The starting design is a 90-residue minibinder that rests two of its helices against the catalytic subunit of molybdopterin synthase from Sphingomonadales. Every structure and binding outcome described here is predicted by computation, and none has been measured.

Target sequence: MIRARVGCGPWHPADLDRELAAAGGDAGAQASFVGRVRGDDGVEALELLHYEPLTRPAMQDMVERAARRFGVGALLVYHSLGLHTVGQPLVYVGAAATHRRSAIEAVDYCMDHLKAAAWLWKRELRRGRWRWIEPRVEDHADLARWRGKNAPV

Starting binder sequence: SKREELKKRLIKELTGLPKEEFTKKLKEEIAKALAEELGTGELSPKAQKKYDNFFNHMHSDFPPEMTKDDKEHEIFLLVRDIKALPKFLQ

Modelled complex:
Amino acid sequence: MIRARVGCGPWHPADLDRELAAAGGDAGAQASFVGRVRGDDGVEALELLHYEPLTRPAMQDMVERAARRFGVGALLVYHSLGLHTVGQPLVYVGAAATHRRSAIEAVDYCMDHLKAAAWLWKRELRRGRWRWIEPRVEDHADLARWRGKNAPV
Amino acid sequence: SKREELKKRLIKELTGLPKEEFTKKLKEEIAKALAEELGTGELSPKAQKKYDNFFNHMHSDFPPEMTKDDKEHEIFLLVRDIKALPKFLQ
Repeated sequence: MIRARVGCGPWHPADLDRELAAAGGDAGAQASFVGRVRGDDGVEALELLHYEPLTRPAMQDMVERAARRFGVGALLVYHSLGLHTVGQPLVYVGAAATHRRSAIEAVDYCMDHLKAAAWLWKRELRRGRWRWIEPRVEDHADLARWRGKNAPV
Repeated sequence: SKREELKKRLIKELTGLPKEEFTKKLKEEIAKALAEELGTGELSPKAQKKYDNFFNHMHSDFPPEMTKDDKEHEIFLLVRDIKALPKFLQ
């Protein structure tokens, strides 16, 4: 199972962990990450928008590339859309693989792509005002570290 | 960068315009920038239709009256979107 989804309905990270475990079969390792809306520096809410004809193919390409690169048996990405308040889960990335490093690196790779993604639109509510957020320089640098020109086979 | 220079130019040229003229010219300027990114003189009819659909979905719900700050924010979003759109338009 190599799958990326977006949705605005209720969802729970624990349900996705169970789905990943079932799809991973006898995999020796499972790793996951959950991103939640943080309330630091006066953040009241976050809104996620997408444009399906652009976002969906980009997310699917990302998870397929991650699965090939790290050899994971199962990879599941879910990105929540719409309005979120502080503490709500926003993103899930989970991988199941024979070896620990493959699972952990696949999760880390997908998260670095999502944080730097140009095909998701994010805005924050602070003190009653909405502001669109761009990926930071650090987000682009984190993504760039996966670019191996002559990576050992 | 090219996108930063584009932002500065569009802010200077467009934010003083009435809402309808601002919206129309902004859409045209971003289409020109996208054509340049794709290495063409203009968007093909198919690419133009995809861009129009994107613009209508993401960027067409403006308030009845736009402040200068509202217009600058809209320019910021559309110039950022130039990064994602070339692959989608091909």

From binder helix 3, F54 and M58 lie against the target's Y51 and W121, and H57 also meets Y51. Helix 4 covers a longer stretch: H73 and L77 touch target W132, F76 and R80 touch target E134, and D81 hydrogen-bonds to target W121. Near the end of that helix, A84 sits on target A118, while F88 covers target Y51, P53 and L54.

Each mutant is made from the best design so far, called the template, and compared with it. The starting design is the first template.

## Mutant 1: D81S

D81S, in helix 4, scores far above the starting design. Serine keeps both the hydrogen bond and the packing that aspartate has with target W121, so the visible gains lie elsewhere. Binder R80 forms a salt bridge with target E134 and a hydrogen bond to the backbone of target A118, and the backbone of binder H73 bonds to target W132. Binder M58 loses touch with target Y51.

A small, neutral hydroxyl is probably cheaper to bury beside tryptophan than a carboxylate, and removing the charge may free the neighboring arginine to engage the target. D81S joins the template.

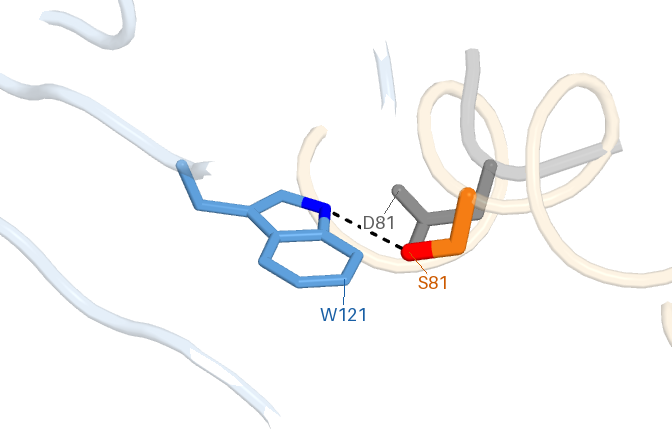
D81S beside target W121, with the old side chain in gray, the new one in orange and the target in blue. Throughout, dashed lines are the polar contacts of just the one model drawn; the text follows the consensus of the predictions, so the two can differ.

## Mutant 2: F54I

The helix 3 edit F54I is predicted to destabilize the complex severely. In the template, phenylalanine lies against target Y51 and W121. With isoleucine, the binder cannot be placed reliably, so there are no new contacts to interpret. Both residues are hydrophobic, which suggests that the reach and flat face of the ring matter beside these two aromatics. The template keeps F54.

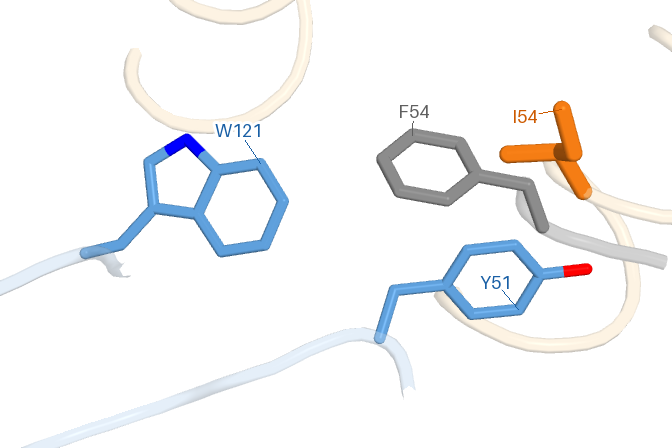
The F54I edit, shown with target Y51 and W121.

## Mutant 3: H57F

With H57F, also in helix 3, the mutant scores below the template. Either ring can rest on target Y51, but the template's histidine also hydrogen-bonds to the backbone of target H50, which phenylalanine's side chain cannot do. Two more hydrogen bonds disappear, from binder H73 to target W132 and from binder R80 to the backbone of target A118. The position appears to suit a ring with a polar atom, and H57 stays.

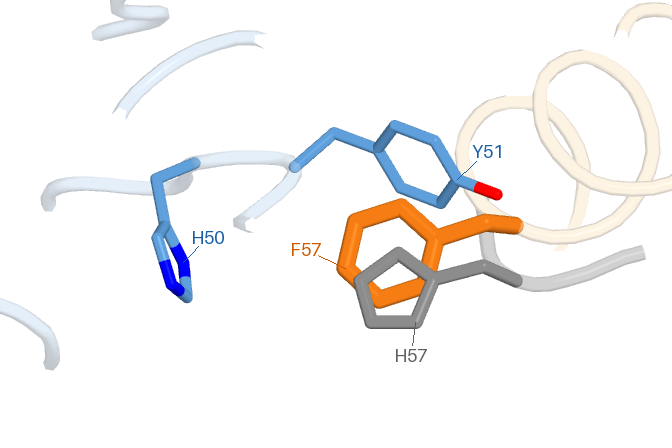
H57F next to target H50 and Y51.

## Mutant 4: F76A

Trimming a helix 4 side chain with F76A is predicted to stabilize the complex. In the template the phenylalanine only grazes target W132, and alanine does the same. The one new contact is a hydrogen bond from binder R80 to the backbone of target I133. The large ring seems to contribute little, and its removal may give R80, one turn away, room to settle. F76A is carried forward alongside D81S.

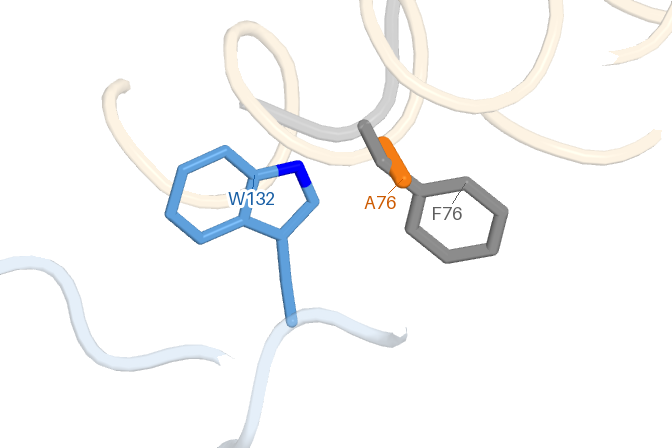
F76A with target W132.

## Mutant 5: L85F

L85F, late in helix 4, falls far below the template. Leucine makes only glancing contact with target L54, whereas phenylalanine presses against it. Binder D69 and D70 gain salt bridges to target R131 and R129, and binder R80 reaches target P135. Meanwhile, binder H73 loses its hydrogen bond to target R123, its packing with target W130 and its backbone bond to target W132.

This exchange does not readily explain so large a drop. The ring may disturb how the helix sits, and added contacts evidently need not mean a better design. L85 is retained.

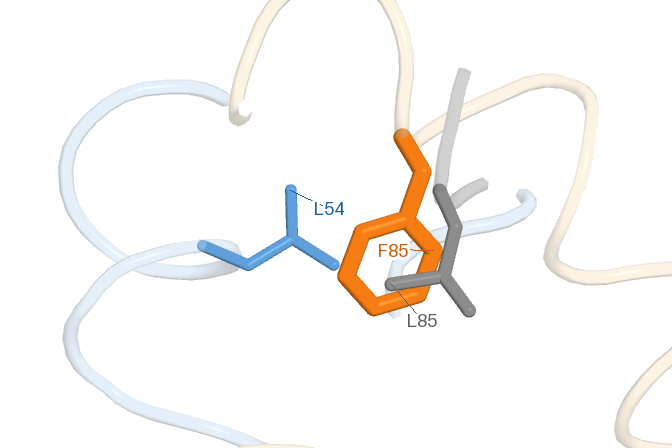
L85F alongside target L54.

## Mutant 6: H73Q

H73Q, early in helix 4, scores about level with the template. Histidine hydrogen-bonds to target R123 and W132 and lies against W130 and W132. Glutamine instead lies against target R131 and W132 and bonds to the backbone of W132, while the bond from its own backbone persists. Binder D61 also comes to rest on target L49. One set of polar contacts seems to substitute for another, and the template remains as it is.

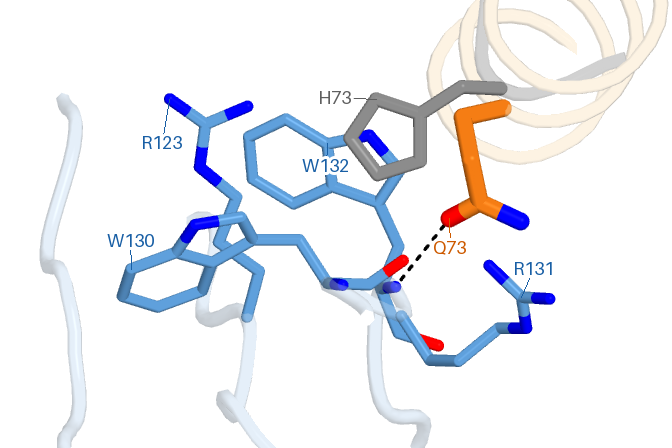
H73Q among target R123, W130, R131 and W132.

## Mutant 7: A84V

The prediction for A84V, in helix 4, is a less stable complex. Alanine fits against target L54 and A118, and valine keeps both while adding W121. Elsewhere, binder H73 loses a hydrogen bond to target W132, and binder D61 meets target L49 but also nears the like-charged target E47. A plausible reading is that the branched side chain crowds a close approach between the proteins and nudges other contacts out of place. The edit is dropped.

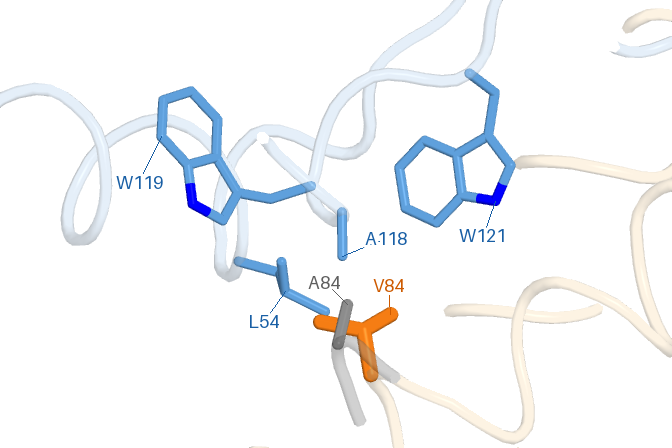
A84V with target L54, A118, W119 and W121.

## Mutant 8: F88M

F88M, near the end of helix 4, scores far below the template. Methionine touches the same target residues as phenylalanine, namely Y51, P53 and L54, and the only contact lost is between binder R80 and target W121. That alone hardly accounts for the size of the effect. A rigid, broad ring probably covers this tyrosine and proline surface better than a flexible chain can. F88 stays in place.

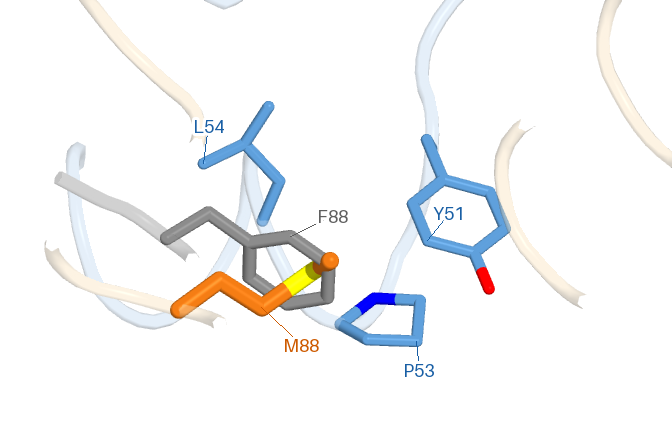
F88M against target Y51, P53 and L54.

## Mutant 9: A84I

Placing isoleucine in helix 4 with A84I is predicted to destabilize the complex. Like valine, it adds target W121 to alanine's contacts with L54 and A118. However, binder S81 no longer packs against W121, and hydrogen bonds vanish from binder H73 to target R123 and from binder R80 to the backbone of target I133. Extra hydrophobic bulk again seems to come at the expense of surrounding contacts, and alanine remains.

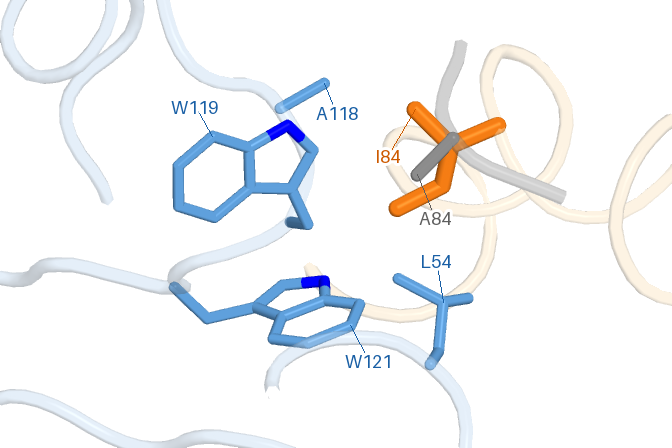
A84I amid target L54, A118, W119 and W121.

## Mutant 10: A84E

A84E brings a charge to the same position and lands far below the template. Glutamate keeps target A118, gives up L54 and touches W119, with no salt bridge to offset its charge. Binder H73 loses contacts with target R123, W130 and W132, although binder F54 gains target L54 and binder D61 and F62 gain target W132. Burying an unpaired carboxylate likely adds to the cost of size, which would explain why glutamate fares worse than valine or isoleucine. The template is unchanged.

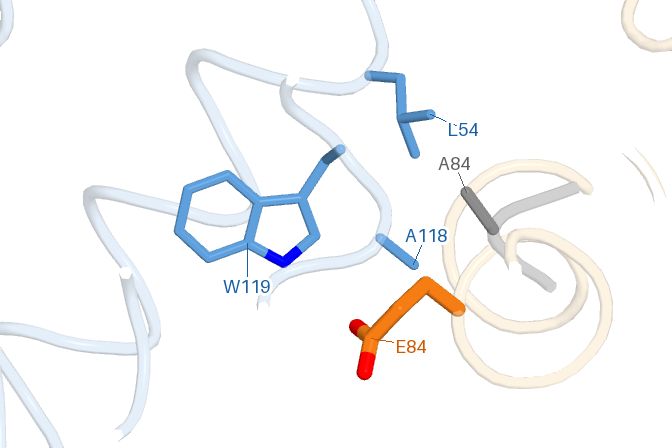
A84E near target L54, A118 and W119.

## Mutant 11: F54A

Removing the helix 3 ring with F54A is predicted to destabilize the complex greatly. Where phenylalanine spans target Y51 and W121, alanine touches Y51 and P53, and the binder shifts on the target. In the new position, binder F62 meets target W132 and binder R80 meets target A118, while binder H73 loses contacts with target R123, W130 and W132. Taken with F54I, this suggests that the aromatic ring helps fix the binder's placement. F54 is kept.

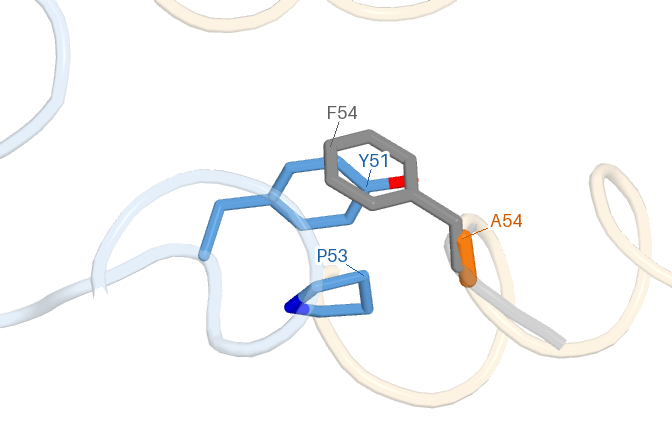
F54A with target Y51 and P53, the old binder overlaid on the new pose.

## Mutant 12: L85M

The helix 4 mutant L85M scores below the template. Methionine, like leucine, only brushes target L54. Binder K87 gains a salt bridge with the target's D61, and binder R80 loses its bond to the backbone of target I133. These contacts leave the cause unclear. Since phenylalanine also does poorly here, leucine's shape may matter for the binder's own packing, and it stays in the template.

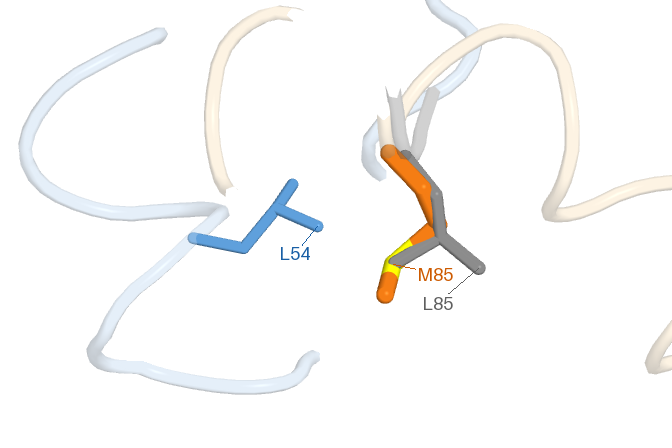
L85M beside target L54.

## Mutant 13: M58L

M58L, in helix 3, comes out far below the template. Both side chains rest on target W121. Further off, binder D69 and D70 pair with target R131 and R129, binder F62 meets target W132, and binder H73 loses contacts with target R123, W130 and W132. No single change clearly explains the drop. Methionine's unbranched chain may follow the tryptophan surface in a way that forked leucine cannot. M58 is retained.

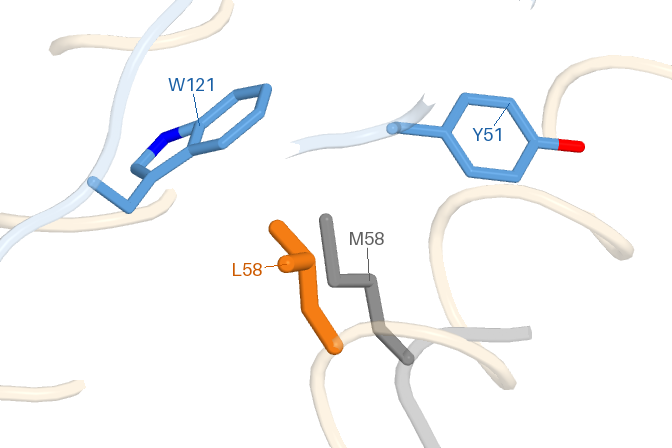
M58L shown with target Y51 and W121.

## Mutant 14: D61Q

D61Q, in binder helix 3, is predicted to stabilize the complex. Aspartate scarcely reaches target L49, whereas glutamine packs against both L49 and W132, and its backbone hydrogen-bonds to target R123. A longer, neutral side chain plausibly suits this largely nonpolar patch, and it would avoid repulsion from target E47.

Binder F54, F62 and R80 also gain packing with target L54, W132 and A118, respectively. Binder H73 gives up the same contacts with target R123, W130 and W132 that several low-scoring mutants lose, so that loss alone is unlikely to explain their results. D61Q enters the template.

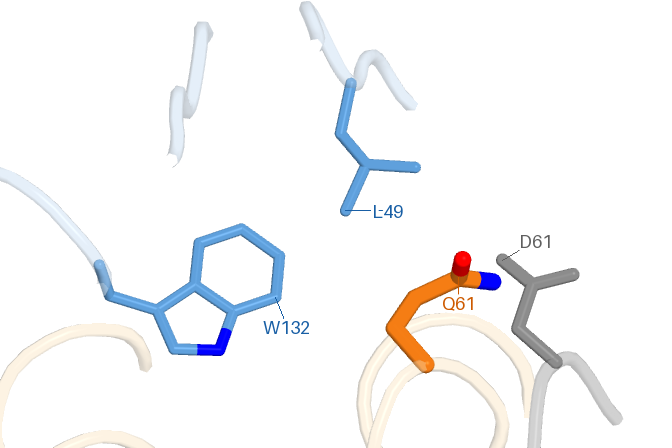
Binder edit D61Q with target L49 and W132.

## Mutant 15: P45E

P45E, in helix 3, leaves the predicted stability of the complex essentially unchanged. Neither proline nor glutamate makes a lasting contact with the target, which is probably why such different chemistry has so little effect. The edit is not carried forward.

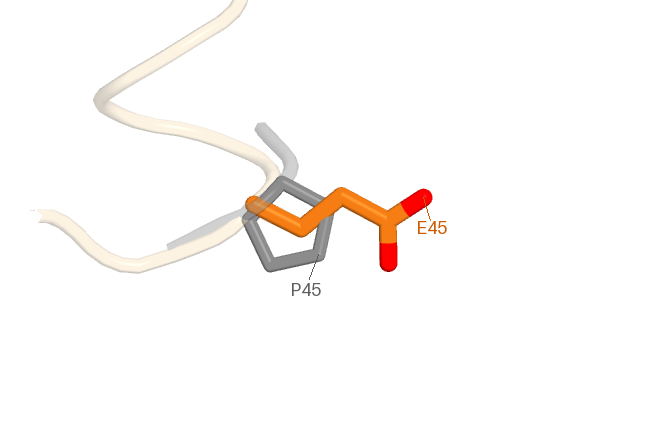
P45E, with no target residue close enough to be drawn.

## The final design

The best design combines D81S, F76A and D61Q. It scores far above the starting design, and its interface is predicted with confidence.

Final binder sequence: SKREELKKRLIKELTGLPKEEFTKKLKEEIAKALAEELGTGELSPKAQKKYDNFFNHMHSQFPPEMTKDDKEHEIALLVRSIKALPKFLQ

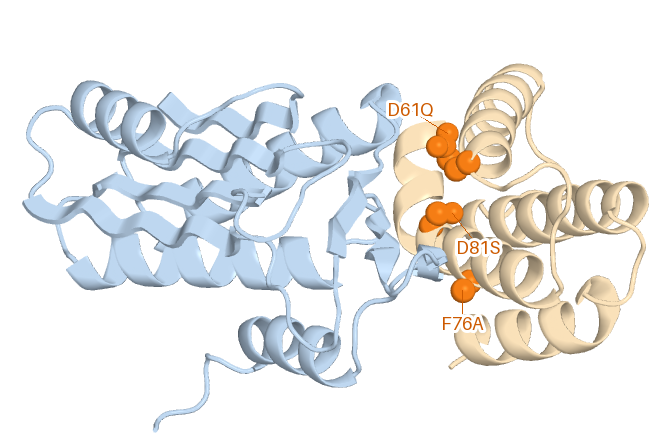
The whole final complex, with the target in pale blue, the binder in pale orange and the side chains that differ from the start as orange spheres.

## What this target wants from a binder

The predictions favor phenylalanine at binder positions 54 and 88, where the two rings together cover target Y51, P53, L54 and W121. Methionine is preferred to leucine at position 58 against target W121, and histidine at 57 offers both a ring for target Y51 and a hydrogen bond to the backbone of target H50. Binder Q61, F62, H73 and L77 gather around target W132, with glutamine doing about as well as histidine at 73.

Neutral polar side chains are favored over aspartate at two binder positions, serine at 81 and glutamine at 61. Charges appear to fit where they have partners. In the final model, binder K87 pairs with target D61, and binder R80 pairs with target E134 while bonding to the backbones of target A117 and L120, though neither binder residue is varied here.

Elsewhere on helix 4, the predictions favor alanine at 76 and 84 and leucine at 85. They argue against bulk or negative charge at 84, against replacing the rings at 54 and 88 with aliphatic side chains, and against treating hydrophobic residues as interchangeable simply because they touch the same part of the target.